The target is a LAGLIDADG homing endonuclease domain-containing protein from green algae (Chlorophyta), possibly represented here by a single domain. The site is a largely helical surface where hydrophobic side chains lie among lysines, arginines and histidines.

Target sequence: MDQYKSFHCINAMQLQAQWIVGFVDGEGCFHIGIHKNQKLALGYQVLPQFTVVQHERDINVLYALKNFFQCGVVRRNHGNLWCYRVRSIHHLHESILPFFEKHKLKTQKNINFLKFRRVIFLMKKGEHLTQQGFERIQKIQSQMNKNKSI

Starting design, a 69-residue minibinder: MSKKEKALKKETKDFIKASSVILKDIEKVLNAPKSEYSTEMKIALIIFFAQNLKIATEDFIEELKEILK

The two are predicted to dock like this:
């Protein structure tokens, strides 16, 4: 009786890298937000995040991703839509980037991933805290928006 | 182990690990040579890392509240 539940949980907890890559190619989003914030020296806040949105009937996929990456949160987005979200620069740099560097996305989304990665590296060095670095990040972000429709 | 106990252990271990890495990054910036970071840049970057630790702490508290439900 309980072997079915234990076997099923073990299989769900052992998601394959190729499955995650394929799923994120279809459902994942690498996003760089830039928002005005008068409290910051440059007047802008740079907010990178990795997200996956699913209907609540598939919420267990979001918890499986959280368990696999060992970071991030699962939160309601709008109505019946839920979101797995990673927004900490540390979690992005230590958990998200290494996985997709090793297990490359197969669609145009890999180009956006590489630009996302460059922004994370710049922010780890504090470049978003300088005018020149912030302008570089803005340029990268604008190029990601042009490719988003794909 | 109960579902709540598993979740508590996992969330707390993840938070401790993430916090430790952030604190090590702060120490690394503090000890960096002036050729890498001016004093003013060290202060700004340490503030940024401390703000990330604050966000992680707030998320951790909210996850514990969800487990408590």
């Amino acid at each position: 009786m309980d072997q079915y539940k234990s076997f099923h949980c073990i299989n769900a907890m052992q998601l394959q890298a190729q499955w995650i890559v394929g799923f994120v190619d279809g459902e994942g989003c690498f996003h760089i937000g830039i928002h005005k914030n008068q409290k910051l020296a440059l007047g802008y806040q740079v907010l990178p995040q990795f997200t996956v949105v699913q209907h609540e009937r598939d919420i267990n996929v979001l918890y499986a991703l959280k368990n696999f990456f060992q970071c991030g949160v699962v939160r309601r987005n709008h109505g019946n839509l839920w979101c797995y979200r990673v927004r900490s620069i540390h979690h992005l740099h230590e958990s998200i980037l290494p996985f997709f560097e090793k297990h490359k996305l197969k669609t145009q989304k890999n180009i956006n991933f590489l630009k996302f990665r460059r922004v994370i590296f710049l922010m780890k060095k504090g470049e978003h805290l300088t005018q020149q670095g912030f302008e570089r990040i803005q340029k990268i972000q604008s190029q990601m928006n042009k490719n988003k429709s794909i | 182990m109960s579902k709540k106990e598993k979740a508590l252990k996992k969330e707390t271990k993840d938070f401790i690990k993430a916090s430790s890495v952030i604190l090590k990054d702060i120490e690394k910036v503090l000890n960096a040579p002036k050729s890498e970071y001016s004093t003013e840049m060290k202060i700004a970057l340490i503030i940024f890392f401390a703000q990330n630790l604050k966000i992680a702490t707030e998320d951790f508290i909210e996850e514990l509240k969800e487990i408590l439900k």

The binding changes described here come from a computational assessment of predicted structures, and neither is measured.

The starting binder presents two helices and the loop between them. Helix 1 runs from target Lys66, Asn67 and Gln70 past His90 and His91 to Lys124, and the loop reaches target Lys125. Helix 2 returns across target Leu129, Met123 and Ile89 toward Arg87 and Arg75. Each step mutates the best design so far and is compared with it.

## Step 1: Glu11 to Leu

Swapped into the starting design, Glu11 to Leu is predicted to impair binding. Binder Glu11, on helix 1, forms a salt bridge with target Lys66. Leucine has no charge to offer the lysine and finds no lasting contact of its own, which probably explains the loss. Glu11 stays.

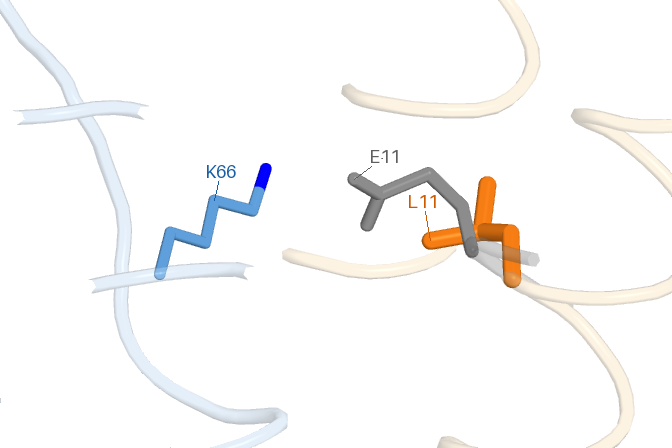
Binder Glu11 to Leu beside target Lys66, with the old side chain gray, the new one orange and the target residue blue. Only one of the repeated predictions is pictured each time, with dashes for its possible hydrogen bonds; the discussion ignores those that don't recur across predictions.

## Step 2: Val21 to Ser

Carrying Val21 to Ser, the binder is expected to bind about as well as before. On helix 1, valine rests against target His90 and Glu94, while serine hydrogen bonds to His90. Binder Lys10 also gains a hydrogen bond to target Asn67. The polar contacts seem to offset the lost packing, and the mutation is not kept.

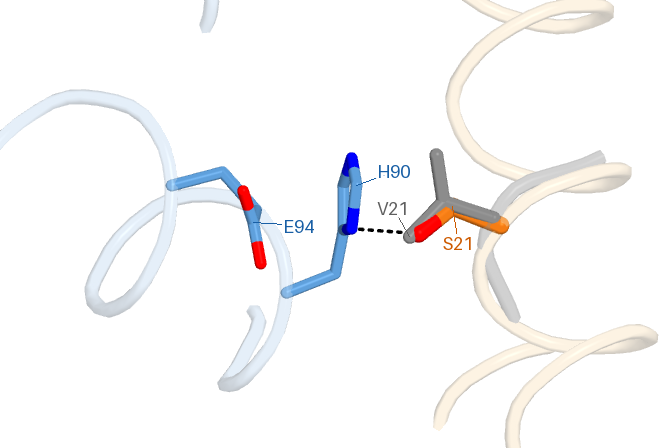
Binder Val21 to Ser, with target His90 and Glu94.

## Step 3: Tyr37 to Phe and Phe48 to Tyr

The predicted affinity with Tyr37 to Phe and Phe48 to Tyr trails far behind that of the best design so far. In the loop, binder Tyr37 hydrogen bonds to the backbone of target Lys125, and phenylalanine lacks the hydroxyl for this. On helix 2, binder Phe48 nestles among target Ile89, Met123 and His128, where an added hydroxyl may be hard to bury. The binder docks differently, with its Tyr48 against target Ala64. Either mutation could be responsible, and both are dropped.

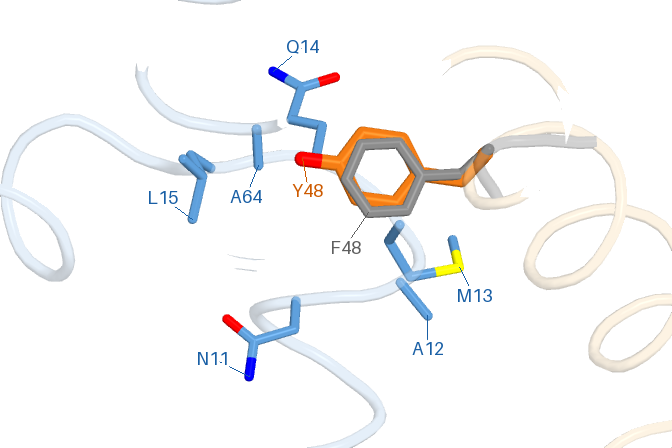
Binder Phe48 to Tyr, with the old binder laid onto the new pose, near target Asn11, Ala12, Met13, Gln14, Leu15 and Ala64.

## Step 4: Asp14 to Asn and Ile55 to Leu

For this binder, Asp14 to Asn with Ile55 to Leu helps predicted binding. Position 14 on helix 1 loses its charge but still lies against target Gln70. On helix 2, leucine only grazes target Arg87, which isoleucine meets more fully. Binder Lys10 gains a hydrogen bond to target Asn67, but that bond also appears in step 2 without a net benefit, so the contacts do not clearly explain the gain. Both mutations are carried forward.

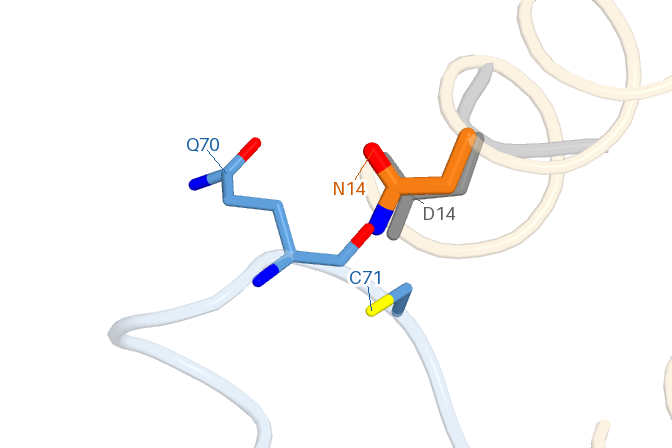
Binder Asp14 to Asn, with target Gln70 and Cys71.

## Step 5: Ala18 to Ile

The short version for Ala18 to Ile: much worse predicted binding. Binder Ala18, on helix 1, sits against target His91. With isoleucine the binder adopts another pose, placing the new side chain against target Ile59 and Trp82. This version of the interface may not hold its position around the extra bulk, and alanine stays.

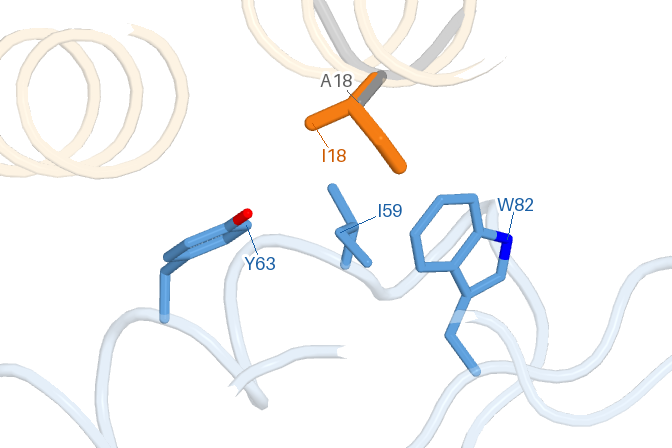
Binder Ala18 to Ile, with the old binder laid onto the new pose, near target Ile59, Tyr63 and Trp82.

## Step 6: Ile22 to His

Introduced into the best design so far, Ile22 to His weakens modelled binding. Both side chains reach target His90 from helix 1, but the neighbours loosen. Binder Asn14 leaves target Gln70, binder Val21 leaves target Glu94, and binder Asp25 loses a hydrogen bond to target His90. The polar ring may seat the helix less well, despite a new salt bridge from binder Asp59 to target Arg85. Ile22 stays.

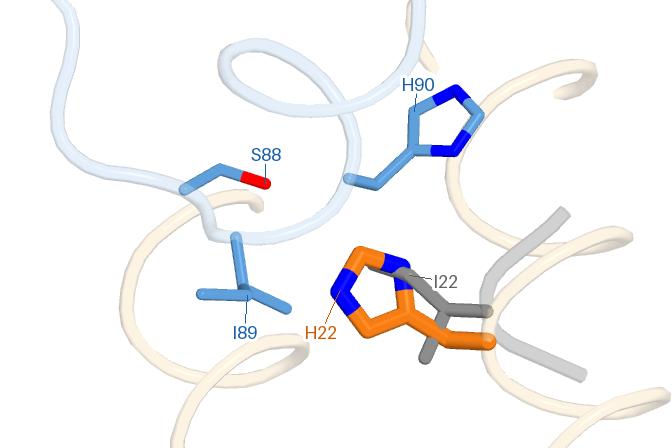
Binder Ile22 to His, with target Ser88, Ile89 and His90.

## Step 7: Glu11 to Asn and Glu62 to Arg

Carrying Glu11 to Asn and Glu62 to Arg, the design is predicted to be a far weaker binder. Position 11 again loses its salt bridge to target Lys66. On helix 2, a glutamate that just reaches target Arg75 becomes a positive charge beside it. The binder shifts, losing its contacts with target Gln70 and His91 and its salt bridge to target Arg87. Lost attraction and new repulsion may both contribute, and neither mutation is kept.

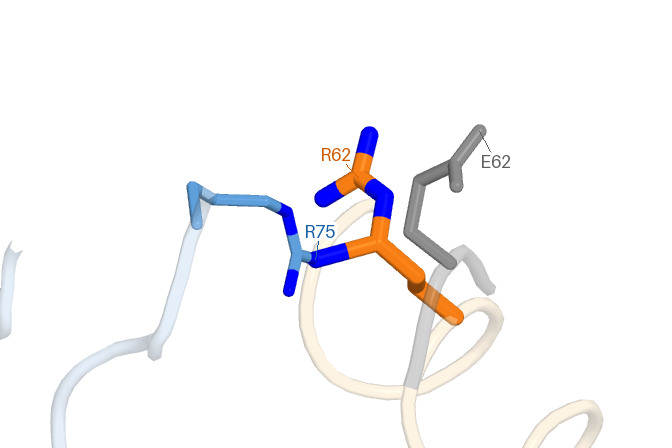
Binder Glu62 to Arg, with target Arg75.

## Step 8: Leu45 to Ala

The computed affinity with Leu45 to Ala falls far below that of the best design so far. Binder Leu45, on helix 2, covers target Gly126 and Leu129. Alanine holds no stable contact, and the binder settles in a different orientation. This suggests that the leucine is a hydrophobic anchor whose reach a methyl group cannot match, and it is retained.

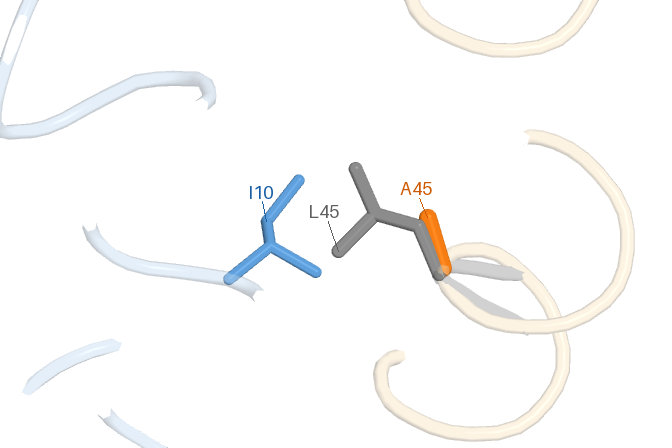
Binder Leu45 to Ala, with the old binder laid onto the new pose, near target Ile10.

## Step 9: Asn52 to Asp

Asn52 to Asp greatly helps predicted binding. On helix 2, asparagine touches target Ile89 and hydrogen bonds to its backbone. Aspartate keeps these contacts, lies against target Ser88, and adds hydrogen bonds to Ser88 and the backbone of target His90.

Target Ile89 and His90 begin a helix, where exposed backbone NH groups and the helix dipole generally favor a negative charge. The carboxylate plausibly caps that helix. Binder Asn14, Val21 and Asp25 lose their respective contacts with target Gln70, Glu94 and His90, but the cap seems to outweigh this. Asp52 is carried forward.

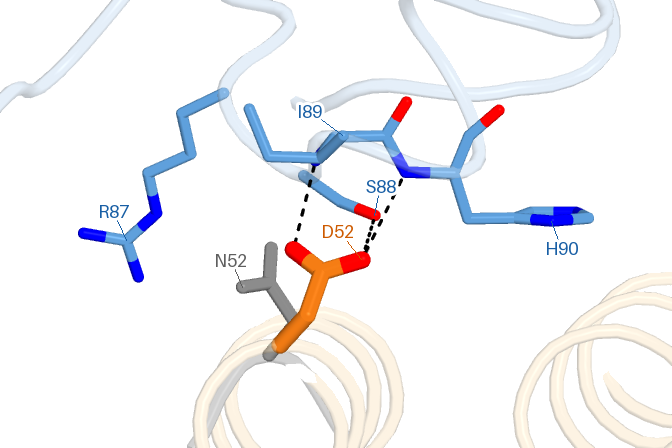
Binder Asn52 to Asp, with target Arg87, Ser88, Ile89 and His90.

## Step 10: Phe48 to Trp

In short, Phe48 to Trp is expected to bind much worse. Phenylalanine fits among target Ile89, Met123 and His128, whereas the tryptophan variant cannot be placed reliably on the target. The larger ring may overfill the space, though there are no dependable new contacts to confirm this. Phe48 stays.

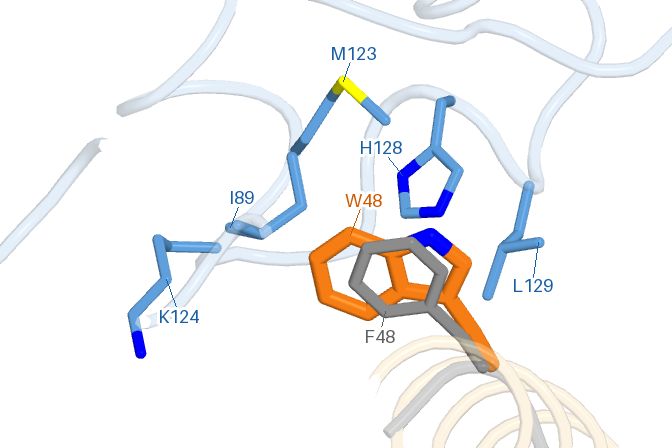
Binder Phe48 to Trp, with target Ile89, Met123, Lys124, His128 and Leu129.

## Step 11: Glu36 to Lys

Swapped into the best design so far, Glu36 to Lys leaves predicted binding about the same. Neither side chain at this loop position makes a lasting contact with the target, which is probably why reversing the charge matters so little. The mutation is not kept.

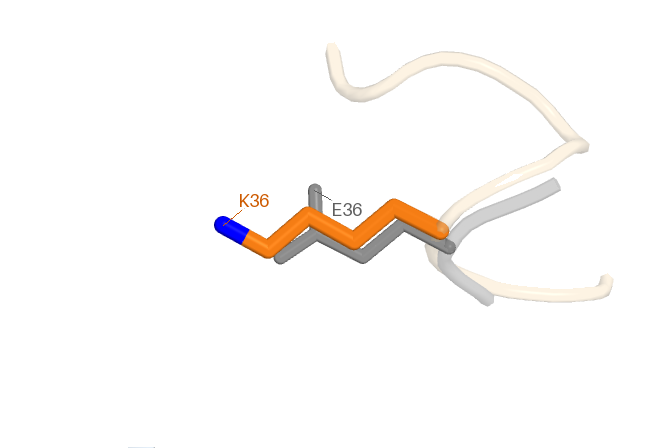
Binder Glu36 to Lys, with no target residue near enough to be drawn.

## Step 12: Ala18 to Ile

Carrying Ala18 to Ile, the design is now predicted to bind more strongly than the best design so far. Here alanine touches target His90 and His91, and isoleucine extends that packing to target Glu94. The helix 1 contacts lost in step 9 return, although binder Val21 leaves target His90 and binder Glu63 leaves target Val73.

The only sequence difference from step 5 is binder Asp52, which may hold the pose firmly enough for the extra bulk to become useful packing. Ile18 is carried forward.

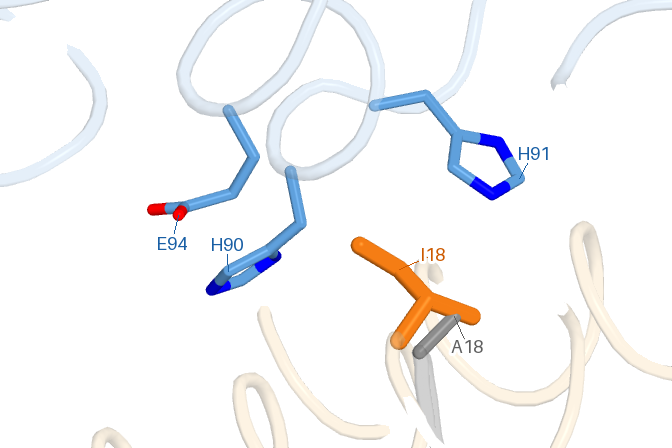
Binder Ala18 to Ile, with target His90, His91 and Glu94.

## Step 13: Lys3 to Arg

The modelled affinity with Lys3 to Arg roughly equals that of the best design so far. Binder Lys3, at the start of helix 1, has no regular partner on the target. Arginine reaches target Cys9, while binder Tyr37 stops leaning on target Lys125. The new contact is peripheral and seems to bring no net benefit, so Lys3 stays.

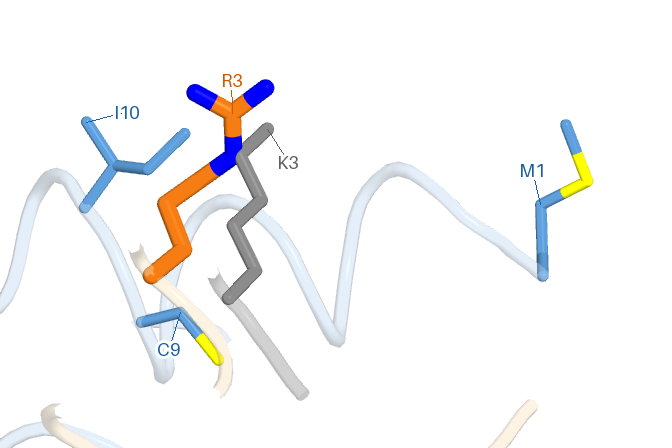
Binder Lys3 to Arg, with target Met1, Cys9 and Ile10.

## Step 14: Phe48 to Arg

For this binder, Phe48 to Arg severely hinders predicted binding. Arginine only brushes the ring's partners, target Ile89, Met123 and His128, along with target Val46 and Pro48. A flexible, charged side chain probably suits this largely nonpolar spot poorly. New packing of binder Ala44 against target Leu129 and binder Phe49 against target Ile89 does not compensate, and the mutation is dropped.

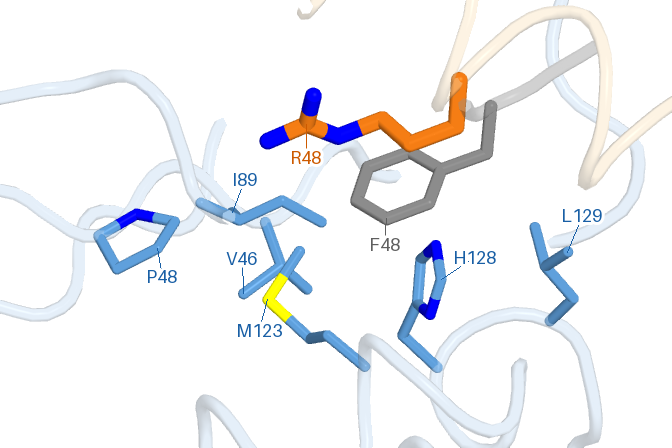
Binder Phe48 to Arg, with target Val46, Pro48, Ile89, Met123, His128 and Leu129.

## Step 15: Phe49 to His

The short version for Phe49 to His: worse expected binding. Binder Phe49, on helix 2, lies across target His90 and Lys124. Histidine stays against His90 and hydrogen bonds to it but loses Lys124, and binder Tyr37 no longer rests on target Lys125. The larger nonpolar face appears to be worth more than the hydrogen bond, and Phe49 stays.

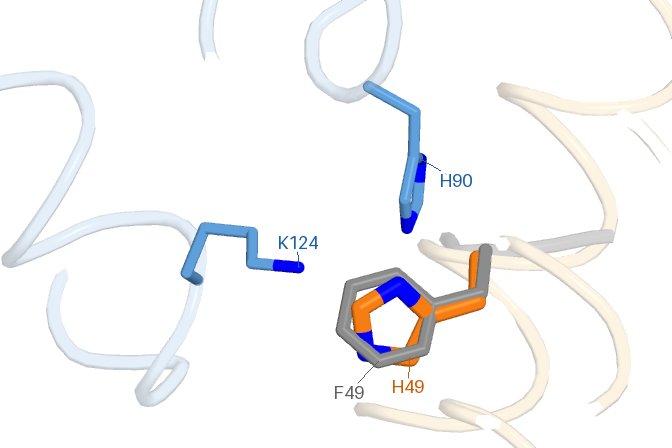
Binder Phe49 to His, with target His90 and Lys124.

## Step 16: Lys3 to Tyr

Placed in the best design so far, Lys3 to Tyr does not appreciably alter computed binding. Tyrosine meets target Gln3 and Ser6, where lysine has no persistent contact. As with arginine, touching the target's N-terminal stretch seems to add little, and the mutation is not kept.

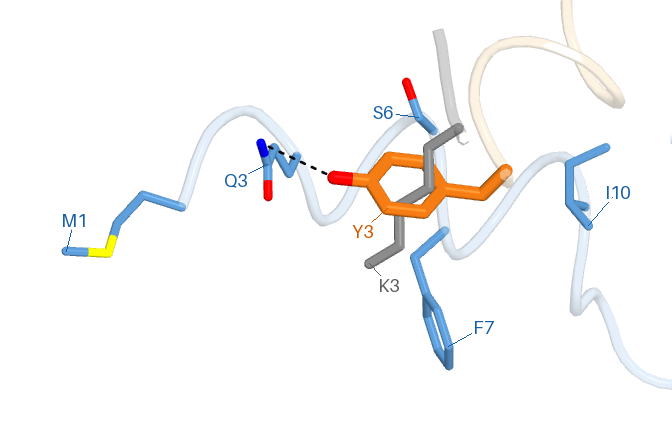
Binder Lys3 to Tyr, with target Met1, Gln3, Ser6, Phe7 and Ile10.

## Step 17: Lys10 to Ala and Phe49 to Gly

Carrying Lys10 to Ala and Phe49 to Gly, the design is expected to bind far more weakly. Alanine removes a helix 1 hydrogen bond to target Asn67. Glycine removes the ring covering target His90 and Lys124 and may also loosen helix 2. Binder Tyr37 loses both its packing and its hydrogen bond with target Lys125. Step 15 suggests that losing Phe49 contributes, but the effects cannot be separated here. Both mutations are dropped.

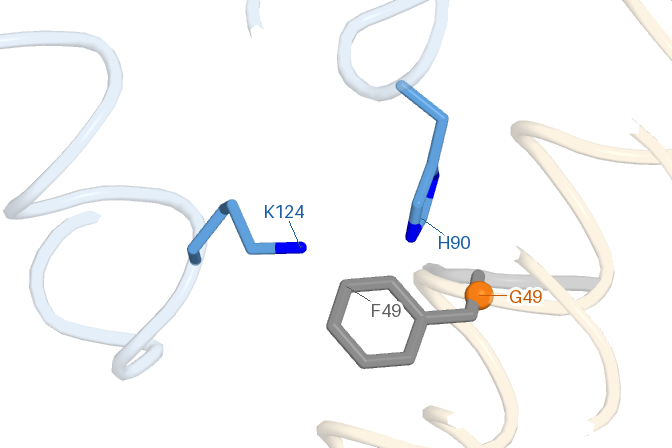
Binder Phe49 to Gly, with target His90 and Lys124.

## Step 18: Phe48 to Met

The predicted affinity with Phe48 to Met trails that of the best design so far by a wide margin. Methionine keeps contact with target His128 but loses Ile89 and Met123, and binder Phe49 comes away from target Lys124. Hydrophobicity alone seems insufficient without the shape of the phenyl ring, and Phe48 stays.

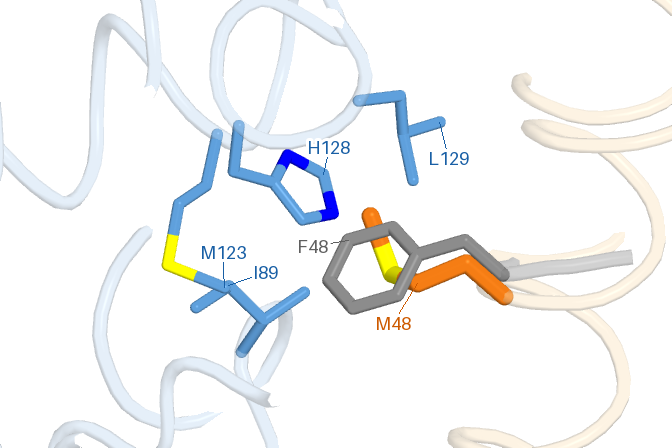
Binder Phe48 to Met, with target Ile89, Met123, His128 and Leu129.

## The resulting design

The best design overall comes from step 12 and carries Asp14 to Asn, Ala18 to Ile, Asn52 to Asp and Ile55 to Leu. It is predicted to bind far better than the start, with a confidently modelled interface.

Final sequence: MSKKEKALKKETKNFIKISSVILKDIEKVLNAPKSEYSTEMKIALIIFFAQDLKLATEDFIEELKEILK

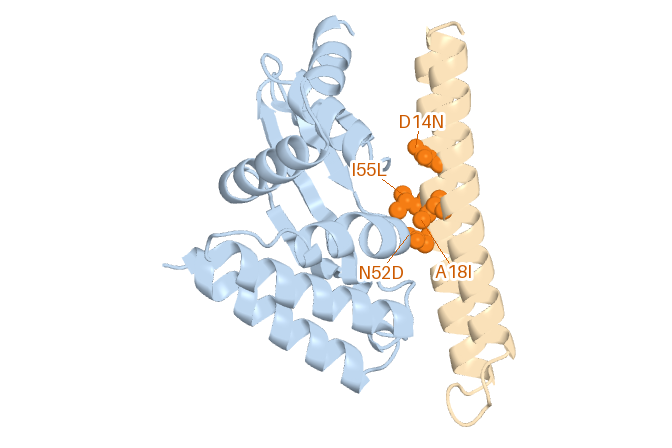
The whole final complex, with the target pale blue, the binder pale orange and the side chains that differ from the start as orange spheres.

## What this target wants

The predictions favor a hydrophobic core on binder helix 2, with Leu45 over target Gly126 and Leu129, Phe48 among target Ile89, Met123 and His128, and Phe49 across target His90 and Lys124. Position 48 looks especially selective, since tryptophan, arginine and methionine each fare far worse, as does tyrosine in a paired mutation. Next to this core, the largest predicted gain comes from aspartate at binder position 52, bonding to target Ser88 and the backbone of Ile89 and His90.

On binder helix 1, they favor isoleucine at positions 18 and 22 against the surface around target His90, although Ile18 helps only once Asp52 is present. Acidic side chains suit the site's basic edges. Binder Glu11 pairs with target Lys66, and the binder's untested Asp25, Asp59 and Glu63 also form salt bridges. Binder Lys10 and Tyr37 supply hydrogen bonds, but like Asn14 and Leu55 they are tested only in paired mutations, so their individual worth is uncertain.

The changes tried at binder positions 3, 21 and 36 make little predicted difference. The predictions argue against shrinking the hydrophobic anchors or making them polar, removing the acid opposite target Lys66, and probably placing a positive charge beside target Arg75.